# Designing a minibinder for an ArnR1-like winged helix-turn-helix protein

The target is an ArnR1-like winged helix-turn-helix domain-containing protein from unclassified Caudoviricetes.

Target sequence: MRISGVQRNILLILAACFVKGIRSIDSVSLRDAVEYKEKAKVDRANFRKSCLTLVDNGLIMRIDTGEEIQINITPEGYEKALELRETTK

Starting binder sequence: SEEERELEELARAVDEFEREFRELEEKARRGEATDEDYDRAERRGEELFERFIELSKRSGAPIKEFLDGLWWEFFDATLKFRRLRRGR

Computed backbone of the complex, before any changes:
């Protein structure tokens, strides 16, 4: 499976949050973190599309709480993040 | 160096933001927080976010390592702020 740069950063950020005990992140905050890592603004439509692709692949979950979208990494997503971290050397 | 001075200034601003957030959290618990209180905190958070991005573009190790650590403190505060605002 091929992973875009934005998708890669989403997984890496969510995995880092998970290690810190942060299991769920609202989509606005996640996009902010991706922008920090990218050092640039990330288009909202592109970000949403990237998240939906990761959901379709079973790597994250998008949970609509009625007030916002919460994003969680799945076990498969966490394993993928570890693989991605190893290949960035 | 200039990056070190900017990092120290940003650290102080994050400390102030966290202090103001704790005060806002207390006001909210007492039912005294206003829409302007939340709007002001949001604007301050947005300003800090832009400073993080700008400094990150110019920083290498070891400044980058400290900046990333400070970012996680700021990010945690931002998550708490959004949860607080959502729950009102």
């Amino acid at each position: 499976m091929r992973i875009s740069g934005v998708q890669r950063n989403i997984l890496l950020i969510l995995a880092a949050c998970f290690v810190k005990g942060i299991r769920s992140i609202d989509s606005v905050s996640l996009r902010d973190a991706v922008e920090y890592k990218e050092k640039a603004k990330v288009d909202r439509a592109n970000f949403r599309k990237s998240c939906l692709t990761l959901v379709d692949n079973g790597l994250i979950m998008r949970i609509d709480t009625g007030e916002e979208i919460q994003i969680n990494i799945t076990p498969e997503g966490y394993e993928k993040a570890l693989e991605l971290r190893e290949t960035t050397k | 160096s200039e990056e070190e001075r900017e990092l120290e200034e940003l650290a102080r601003a994050v400390d102030e933001f966290e202090r103001e957030f704790r005060e806002l959290e207390e006001k909210a618990r007492r039912g005294e927080a206003t829409d302007e209180d939340y709007d002001r905190a949001e604007r301050r958070g947005e300003e800090l976010f832009e400073r993080f991005i700008e400094l990150s573009k110019r920083s290498g190790a070891p400044i980058k390592e400290f900046l990333d650590g400070l970012w996680w403190e700021f990010f945690d505060a931002t998550l708490k702020f959004r949860r607080l605002r959502r729950g009102r």

All structures and binding effects described here are predicted by computation, not measured in a laboratory.

## 1. F52M and L67Q

Problem: Binder Phe52 packs against target Tyr36, which binder Leu67 grazes. Predict the outcome of F52M with L67Q on complex formation.

Solution: Complex formation is predicted to be strongly disfavoured, and no reliable pose emerges. Losing an aromatic neighbour and gaining a polar one may leave Tyr36 poorly enclosed. The starting design stays.

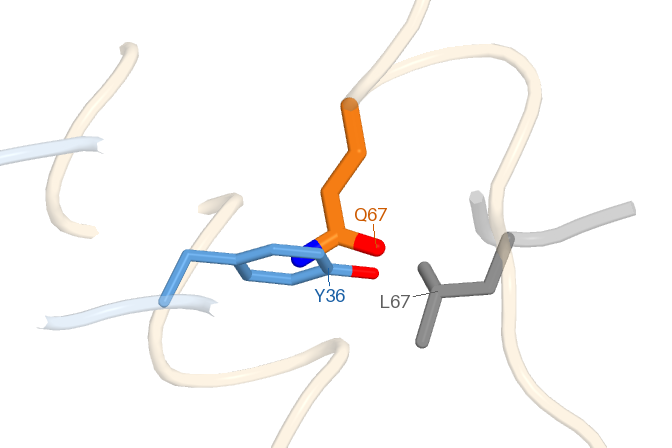
L67Q near target Tyr36, overlaid on the earlier pose, with the old side chain gray, the new one orange and target residues blue. These views use one predicted model apiece and draw its polar contacts as dashes; the text follows the consensus of the predictions, so the two can differ.

## 2. D76E and L79I

Problem: On helix 3, binder Leu79 packs against target Ile22, while Asp76 only brushes it. What's the binding outcome of D76E with L79I?

Solution: A predicted improvement, and both changes are kept. Both new residues pack against Ile22, binder Phe75 gains contact with target Cys17, and binder Arg83 hydrogen-bonds to the backbone of target Ser24. Glutamate's longer reach or isoleucine's shape may seat the helix better.

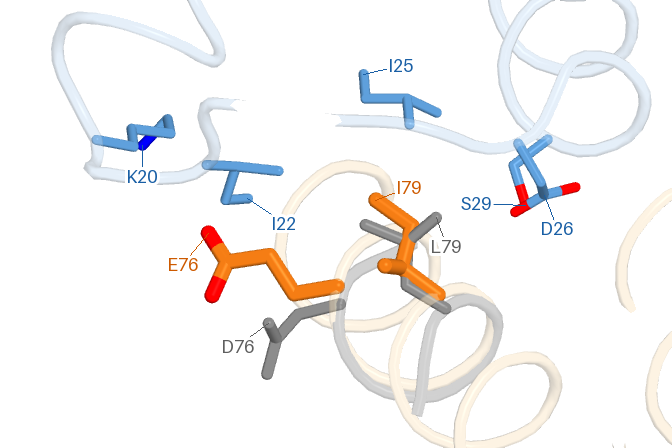
L79I and D76E with target Lys20, Ile22, Ile25, Asp26 and Ser29.

## 3. F75Y

Problem: Binder Phe75 lies against target Cys17, Ser29 and Ala33. Identify the impact of F75Y on binding strength.

Solution: Predicted binding strength decreases, so Phe75 stays. Tyrosine hydrogen-bonds to the Ser29 backbone and keeps the Ser29 and Ala33 packing, but loses Cys17. The new bond probably fails to repay the cost of placing a hydroxyl in a largely nonpolar site.

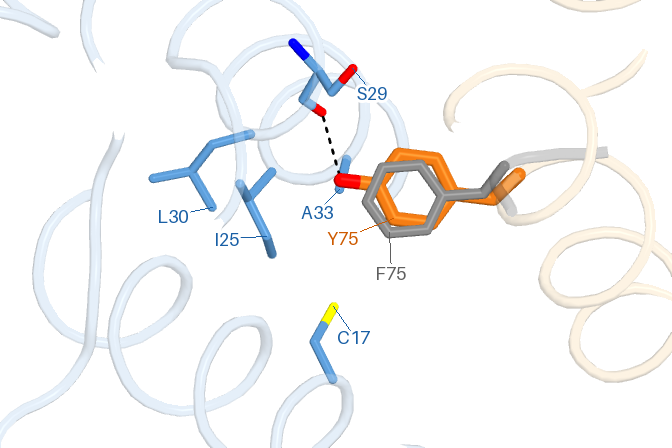
F75Y with target Cys17, Ile25, Ser29, Leu30 and Ala33.

## 4. F75H and E76D

Problem: Binder Phe75 contacts target Cys17, Ser29 and Ala33, and binder Glu76 rests on target Ile22. Predict how F75H with E76D affects complex formation.

Solution: Complex formation is predicted to be heavily disfavoured, with no dependable pose, and the candidate is dropped. The starting design accommodates Asp76, so the polar histidine is the likelier cause, though it is not tested alone.

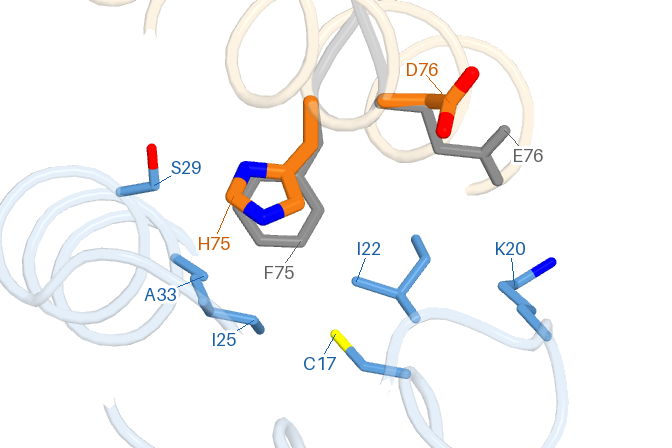
F75H and E76D overlaid on the earlier pose, with target Cys17, Lys20, Ile22, Ser29 and Ala33.

## 5. E50K and K57S

Problem: On helix 2, binder Glu50 grazes target Lys41, and binder Lys57 packs against target Lys39. What's the binding outcome of E50K with K57S?

Solution: A predicted reduction, so neither is kept. Lys50 makes no lasting contact, and Ser57 only skims Lys39. Binder Trp71 and Arg82 also lose packing on target Asp32 and Val28, respectively. Reversing the charge near Lys41 and shortening residue 57 could both contribute.

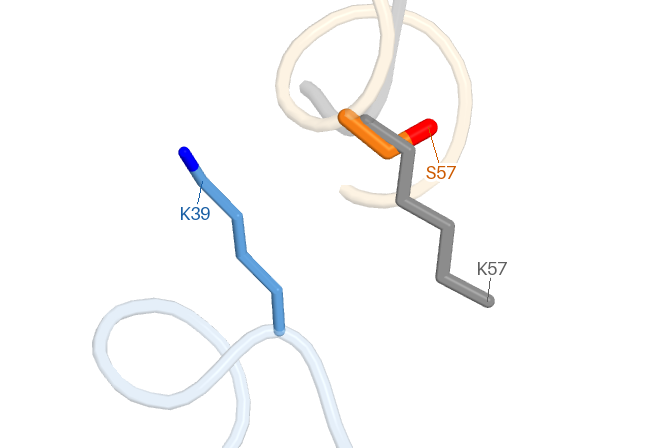
K57S beside target Lys39.

## 6. F49P and W71V

Problem: Binder Phe49 packs against target Asp32, and binder Trp71 covers target Asp32, Ala33 and Tyr36. Identify the impact of F49P with W71V on binding strength.

Solution: Predicted binding strength falls sharply, no trustworthy pose is found, and the candidate is discarded. Proline may disrupt helix 2, while valine offers far less packing surface than tryptophan.

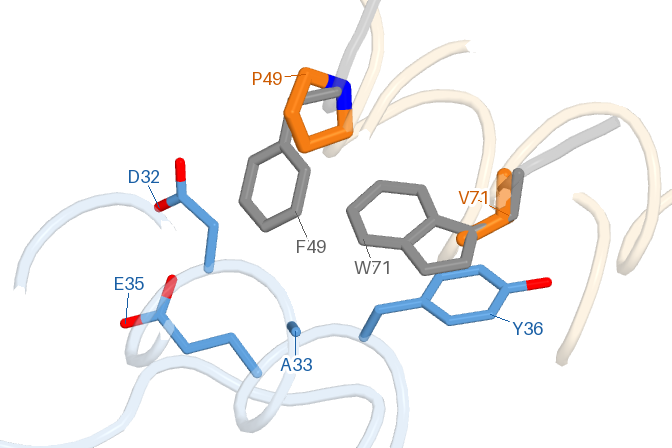
W71V and F49P overlaid on the earlier pose, with target Asp32, Ala33, Glu35 and Tyr36.

## 7. I53R and K64M

Problem: Binder Ile53 packs against target Tyr36, and binder Lys64 brushes target Lys39. Predict the outcome of I53R with K64M on complex formation.

Solution: Complex formation is predicted to be favoured, and both changes carry forward. Arg53 lies along target Lys39, Ala40 and Lys41, despite sharing the charge of nearby Lys41. Met64 lightly touches Tyr36 and Lys39. Broader packing or removing a positive charge near Lys39 may outweigh two lost contacts: binder Trp71 with target Asp32, and binder Phe75 with target Cys17.

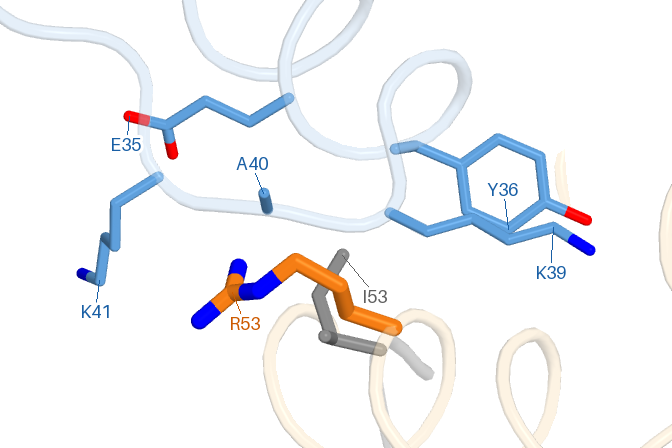
I53R with target Glu35, Tyr36, Lys39, Ala40 and Lys41.

## 8. W71F

Problem: Binder Trp71 now rests on target Ala33 and Tyr36. What's the binding outcome of W71F?

Solution: An improvement is predicted, and this becomes the best design so far. Phe71 keeps both contacts, while binder Ser56 and Leu67 gain packing on Tyr36 and binder Arg53 reaches target Glu35. The smaller ring seems to let its neighbours settle closer.

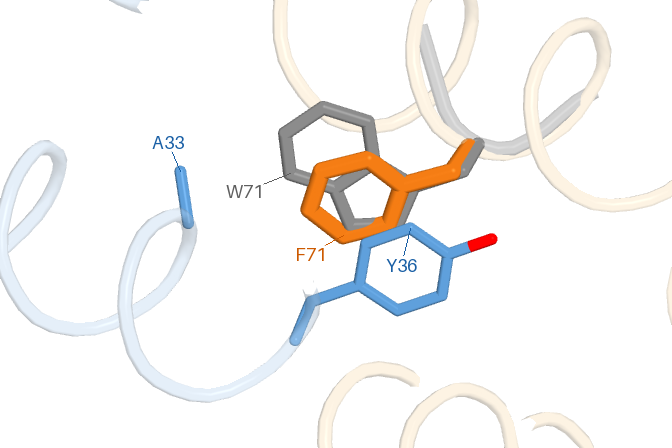
W71F with target Ala33 and Tyr36.

## 9. R86A and R88L

Problem: Binder Arg86 packs against target Glu68 and forms a salt bridge with it, while the binder's terminal Arg88 has no stable contact. Identify the impact of R86A with R88L on binding strength.

Solution: Predicted binding strength is essentially unaffected, and neither change is adopted. Ala86 grazes target Glu67 and Glu68, Leu88 grazes target Glu68 and Gln70, and binder Arg82 gains packing on target Asp26. The lost salt bridge may be too exposed to matter much.

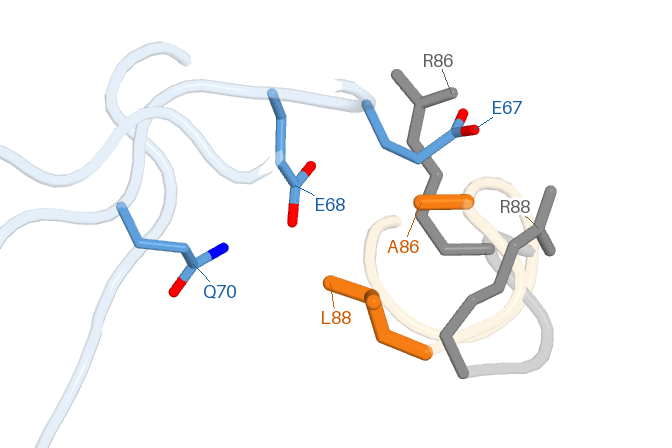
R86A and R88L with target Glu67, Glu68 and Gln70.

## 10. R53K and D68W

Problem: Binder Arg53 forms a salt bridge with target Glu35 and lies along target Lys39, Ala40 and Lys41. Binder Asp68 hydrogen-bonds to target Tyr36. Predict how R53K with D68W affects complex formation.

Solution: Complex formation is predicted to be strongly disfavoured, without a credible pose, so both are dropped. Lysine preserves the charge, making tryptophan the likelier problem: it replaces a small hydrogen-bond acceptor with a bulky ring.

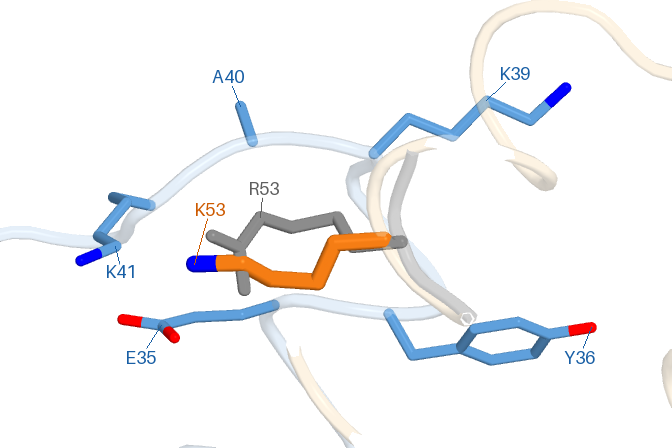
R53K overlaid on the earlier pose, with target Glu35, Tyr36, Lys39, Ala40 and Lys41.

## 11. D68P and F71V

Problem: Binder Asp68 hydrogen-bonds to target Tyr36, and binder Phe71 packs against target Ala33 and Tyr36. What's the binding outcome of D68P with F71V?

Solution: A large predicted reduction, with no reliable pose, and the candidate is set aside. Proline removes the carboxylate and may distort helix 3, while valine probably leaves a gap beside Tyr36.

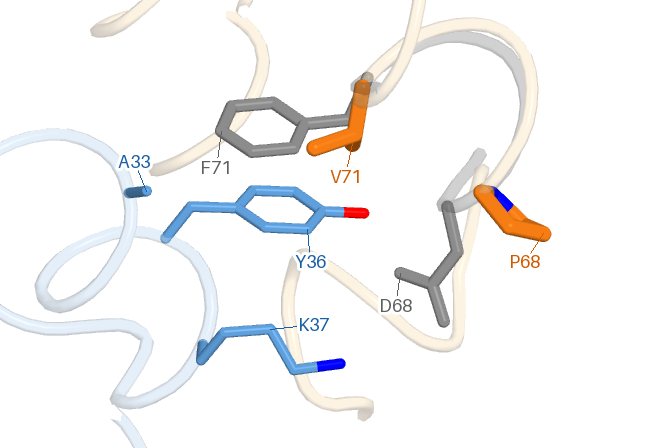
D68P and F71V overlaid on the earlier pose, with target Ala33, Tyr36 and Lys37.

## 12. S56E and R86G

Problem: Binder Ser56 touches target Tyr36 and Lys39, with a backbone hydrogen bond to the latter. Binder Arg86 pairs with target Glu68. Identify the impact of S56E with R86G on binding strength.

Solution: Predicted binding strength decreases greatly, and neither is kept. Glu56 gains a salt bridge with Lys39 but loses the backbone bond, and binder Arg53 stops packing on target Glu35, Lys39 and Ala40. Gly86 only skims target Glu67. Glutamate may crowd its site, although glycine could also loosen the end of helix 3.

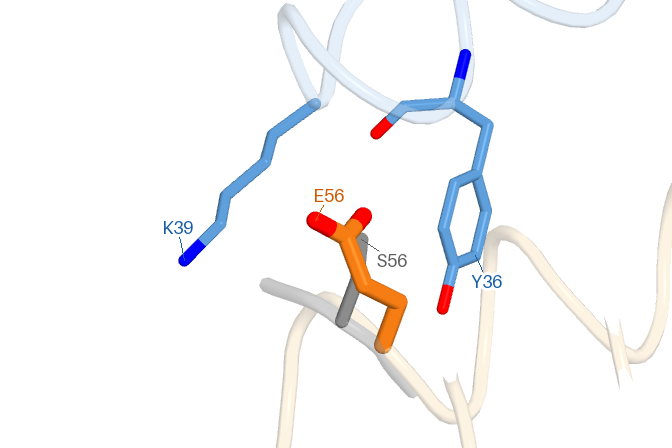
S56E with target Tyr36 and Lys39.

## 13. K57Y and S59L

Problem: Binder Lys57 packs against target Lys39, while Ser59, in a binder loop, makes no lasting contact. Predict the outcome of K57Y with S59L on complex formation.

Solution: Complex formation is predicted to be heavily disfavoured, so the best design so far stands. Both new residues merely graze Lys39. As with Ser57, the lysine's packing is lost, but the contacts do not explain so large a drop.

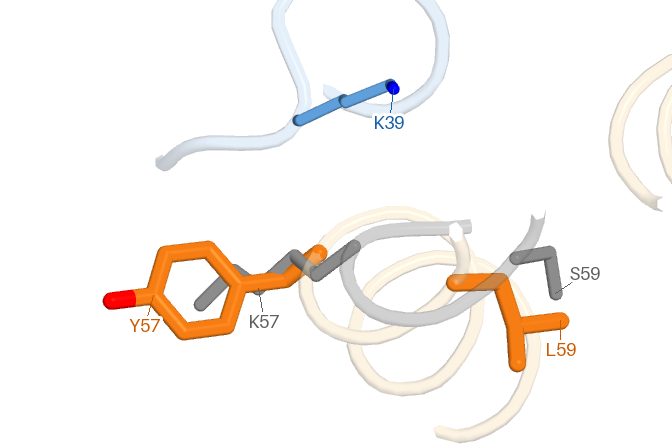
K57Y and S59L near target Lys39.

## 14. D68S and F71I

Problem: Binder Asp68 hydrogen-bonds to target Tyr36, while binder Phe71 covers that residue and target Ala33. What's the binding outcome of D68S with F71I?

Solution: A steep predicted reduction, with no dependable pose, and the candidate is dropped. Serine may be too short to replace aspartate's bonding, and isoleucine, like valine, lacks a flat aromatic face. Their effects cannot be separated here.

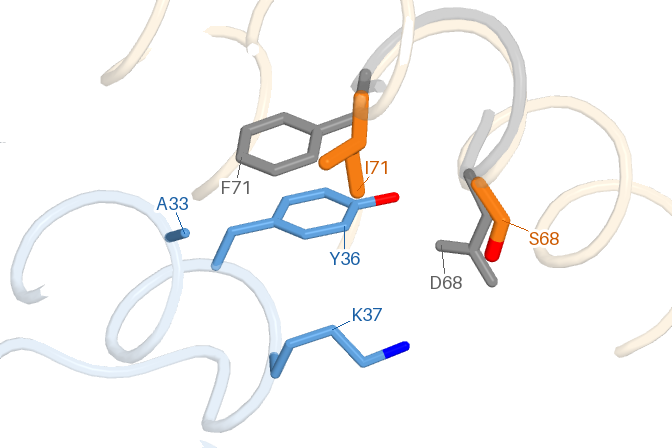
D68S and F71I overlaid on the earlier pose, with target Ala33, Tyr36 and Lys37.

## 15. S56A and G87S

Problem: Binder Ser56 contacts target Tyr36 and Lys39 and makes a backbone hydrogen bond to Lys39. Binder Gly87 has no stable contact. Identify the impact of S56A with G87S on binding strength.

Solution: Predicted binding strength increases, and both changes are kept. Ala56 retains the bond and packing with Lys39, though not the Tyr36 contact, and Ser87 stays clear of the target. Binder Arg53 and Arg82 lose packing on target Lys39 and Val28, respectively. The contacts do not explain the gain, but both new residues suit a helix better than those they replace.

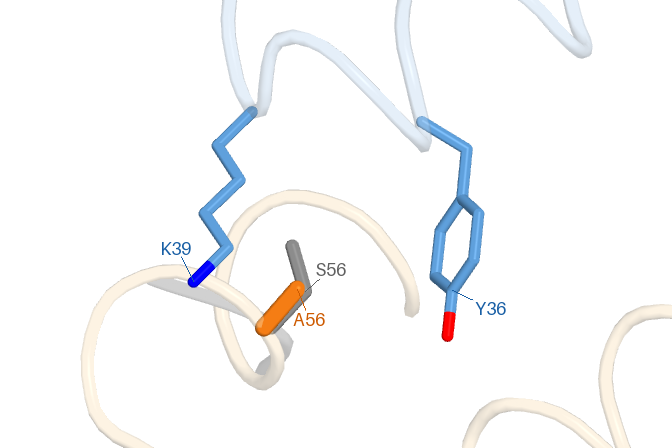
S56A with target Tyr36 and Lys39.

## 16. E3V and R86A

Problem: Binder Glu3, on helix 1, makes no lasting target contact, and binder Arg86 forms a salt bridge with target Glu68. Predict how E3V with R86A affects complex formation.

Solution: The pair is predicted to leave complex formation about the same and is not adopted. Val3 makes no contact either, Ala86 brushes Glu68, and binder Arg82 gains packing on target Asp26 and Val28. Again the salt bridge looks dispensable, perhaps because Arg82 compensates.

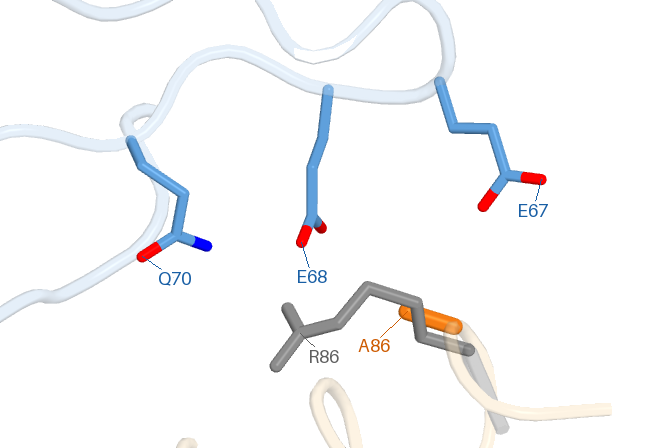
R86A with target Glu67, Glu68 and Gln70.

## 17. F52K and R82H

Problem: Binder Phe52 packs against target Tyr36. Binder Arg82 hydrogen-bonds to target Ser29 and forms a salt bridge with target Asp32. What's the binding outcome of F52K with R82H?

Solution: A large predicted reduction, with no credible pose, so neither is kept. Lysine puts a charge where an aromatic ring meets Tyr36, and the shorter, mostly neutral histidine is unlikely to preserve arginine's pairing.

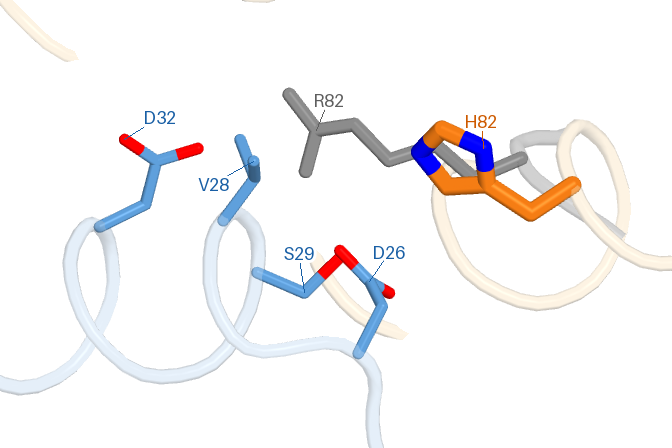
R82H overlaid on the earlier pose, with target Asp26, Val28, Ser29 and Asp32.

## What the target wants

The best design overall is candidate 15, carrying I53R, S56A, K64M, W71F, D76E, L79I and G87S. It is predicted to bind far better than the start, with a confidently modelled interface.

Final binder sequence: SEEERELEELARAVDEFEREFRELEEKARRGEATDEDYDRAERRGEELFERFRELAKRSGAPIMEFLDGLFWEFFEATIKFRRLRRSR

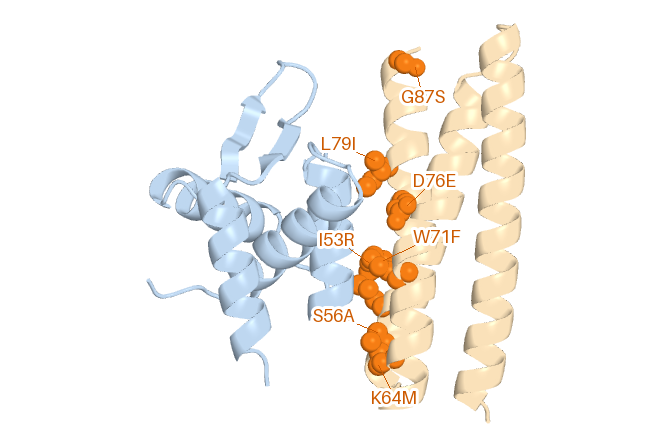
The final complex, with the target pale blue, the binder pale orange and side chains that differ from the start as orange spheres.

The predictions favour enclosing target Tyr36 with binder Phe52, Leu67 and Phe71, with Asp68 supplying hydrogen bonds. Phenylalanine outperforms tryptophan at binder position 71. A second, largely nonpolar patch takes binder Phe75 against target Ile13, Cys17, Ser29 and Ala33, binder Trp72 against target Ala16, Cys17 and Lys20, and binder Ile79 against target Ile22.

Around these patches, the favoured design pairs binder Arg53 with target Glu35, binder Glu76 with target Lys20, and binder Arg82 with target Ser29 and Asp32. Binder Phe49 packs on target Asp32, and binder Arg83 bonds to the target's Ser24 backbone. Target Lys39 appears to suit a small residue at binder position 56 and a long lysine at 57, while binder Arg86 can give way to alanine at little predicted cost.

The predictions argue against polar rings at binder position 75, valine or isoleucine at 71, glutamate at 56, prolines within the contacting helices, and replacing binder Phe52, Asp68 or Arg82. Apart from F75Y, these warnings come from paired changes, so the share of each remains an inference.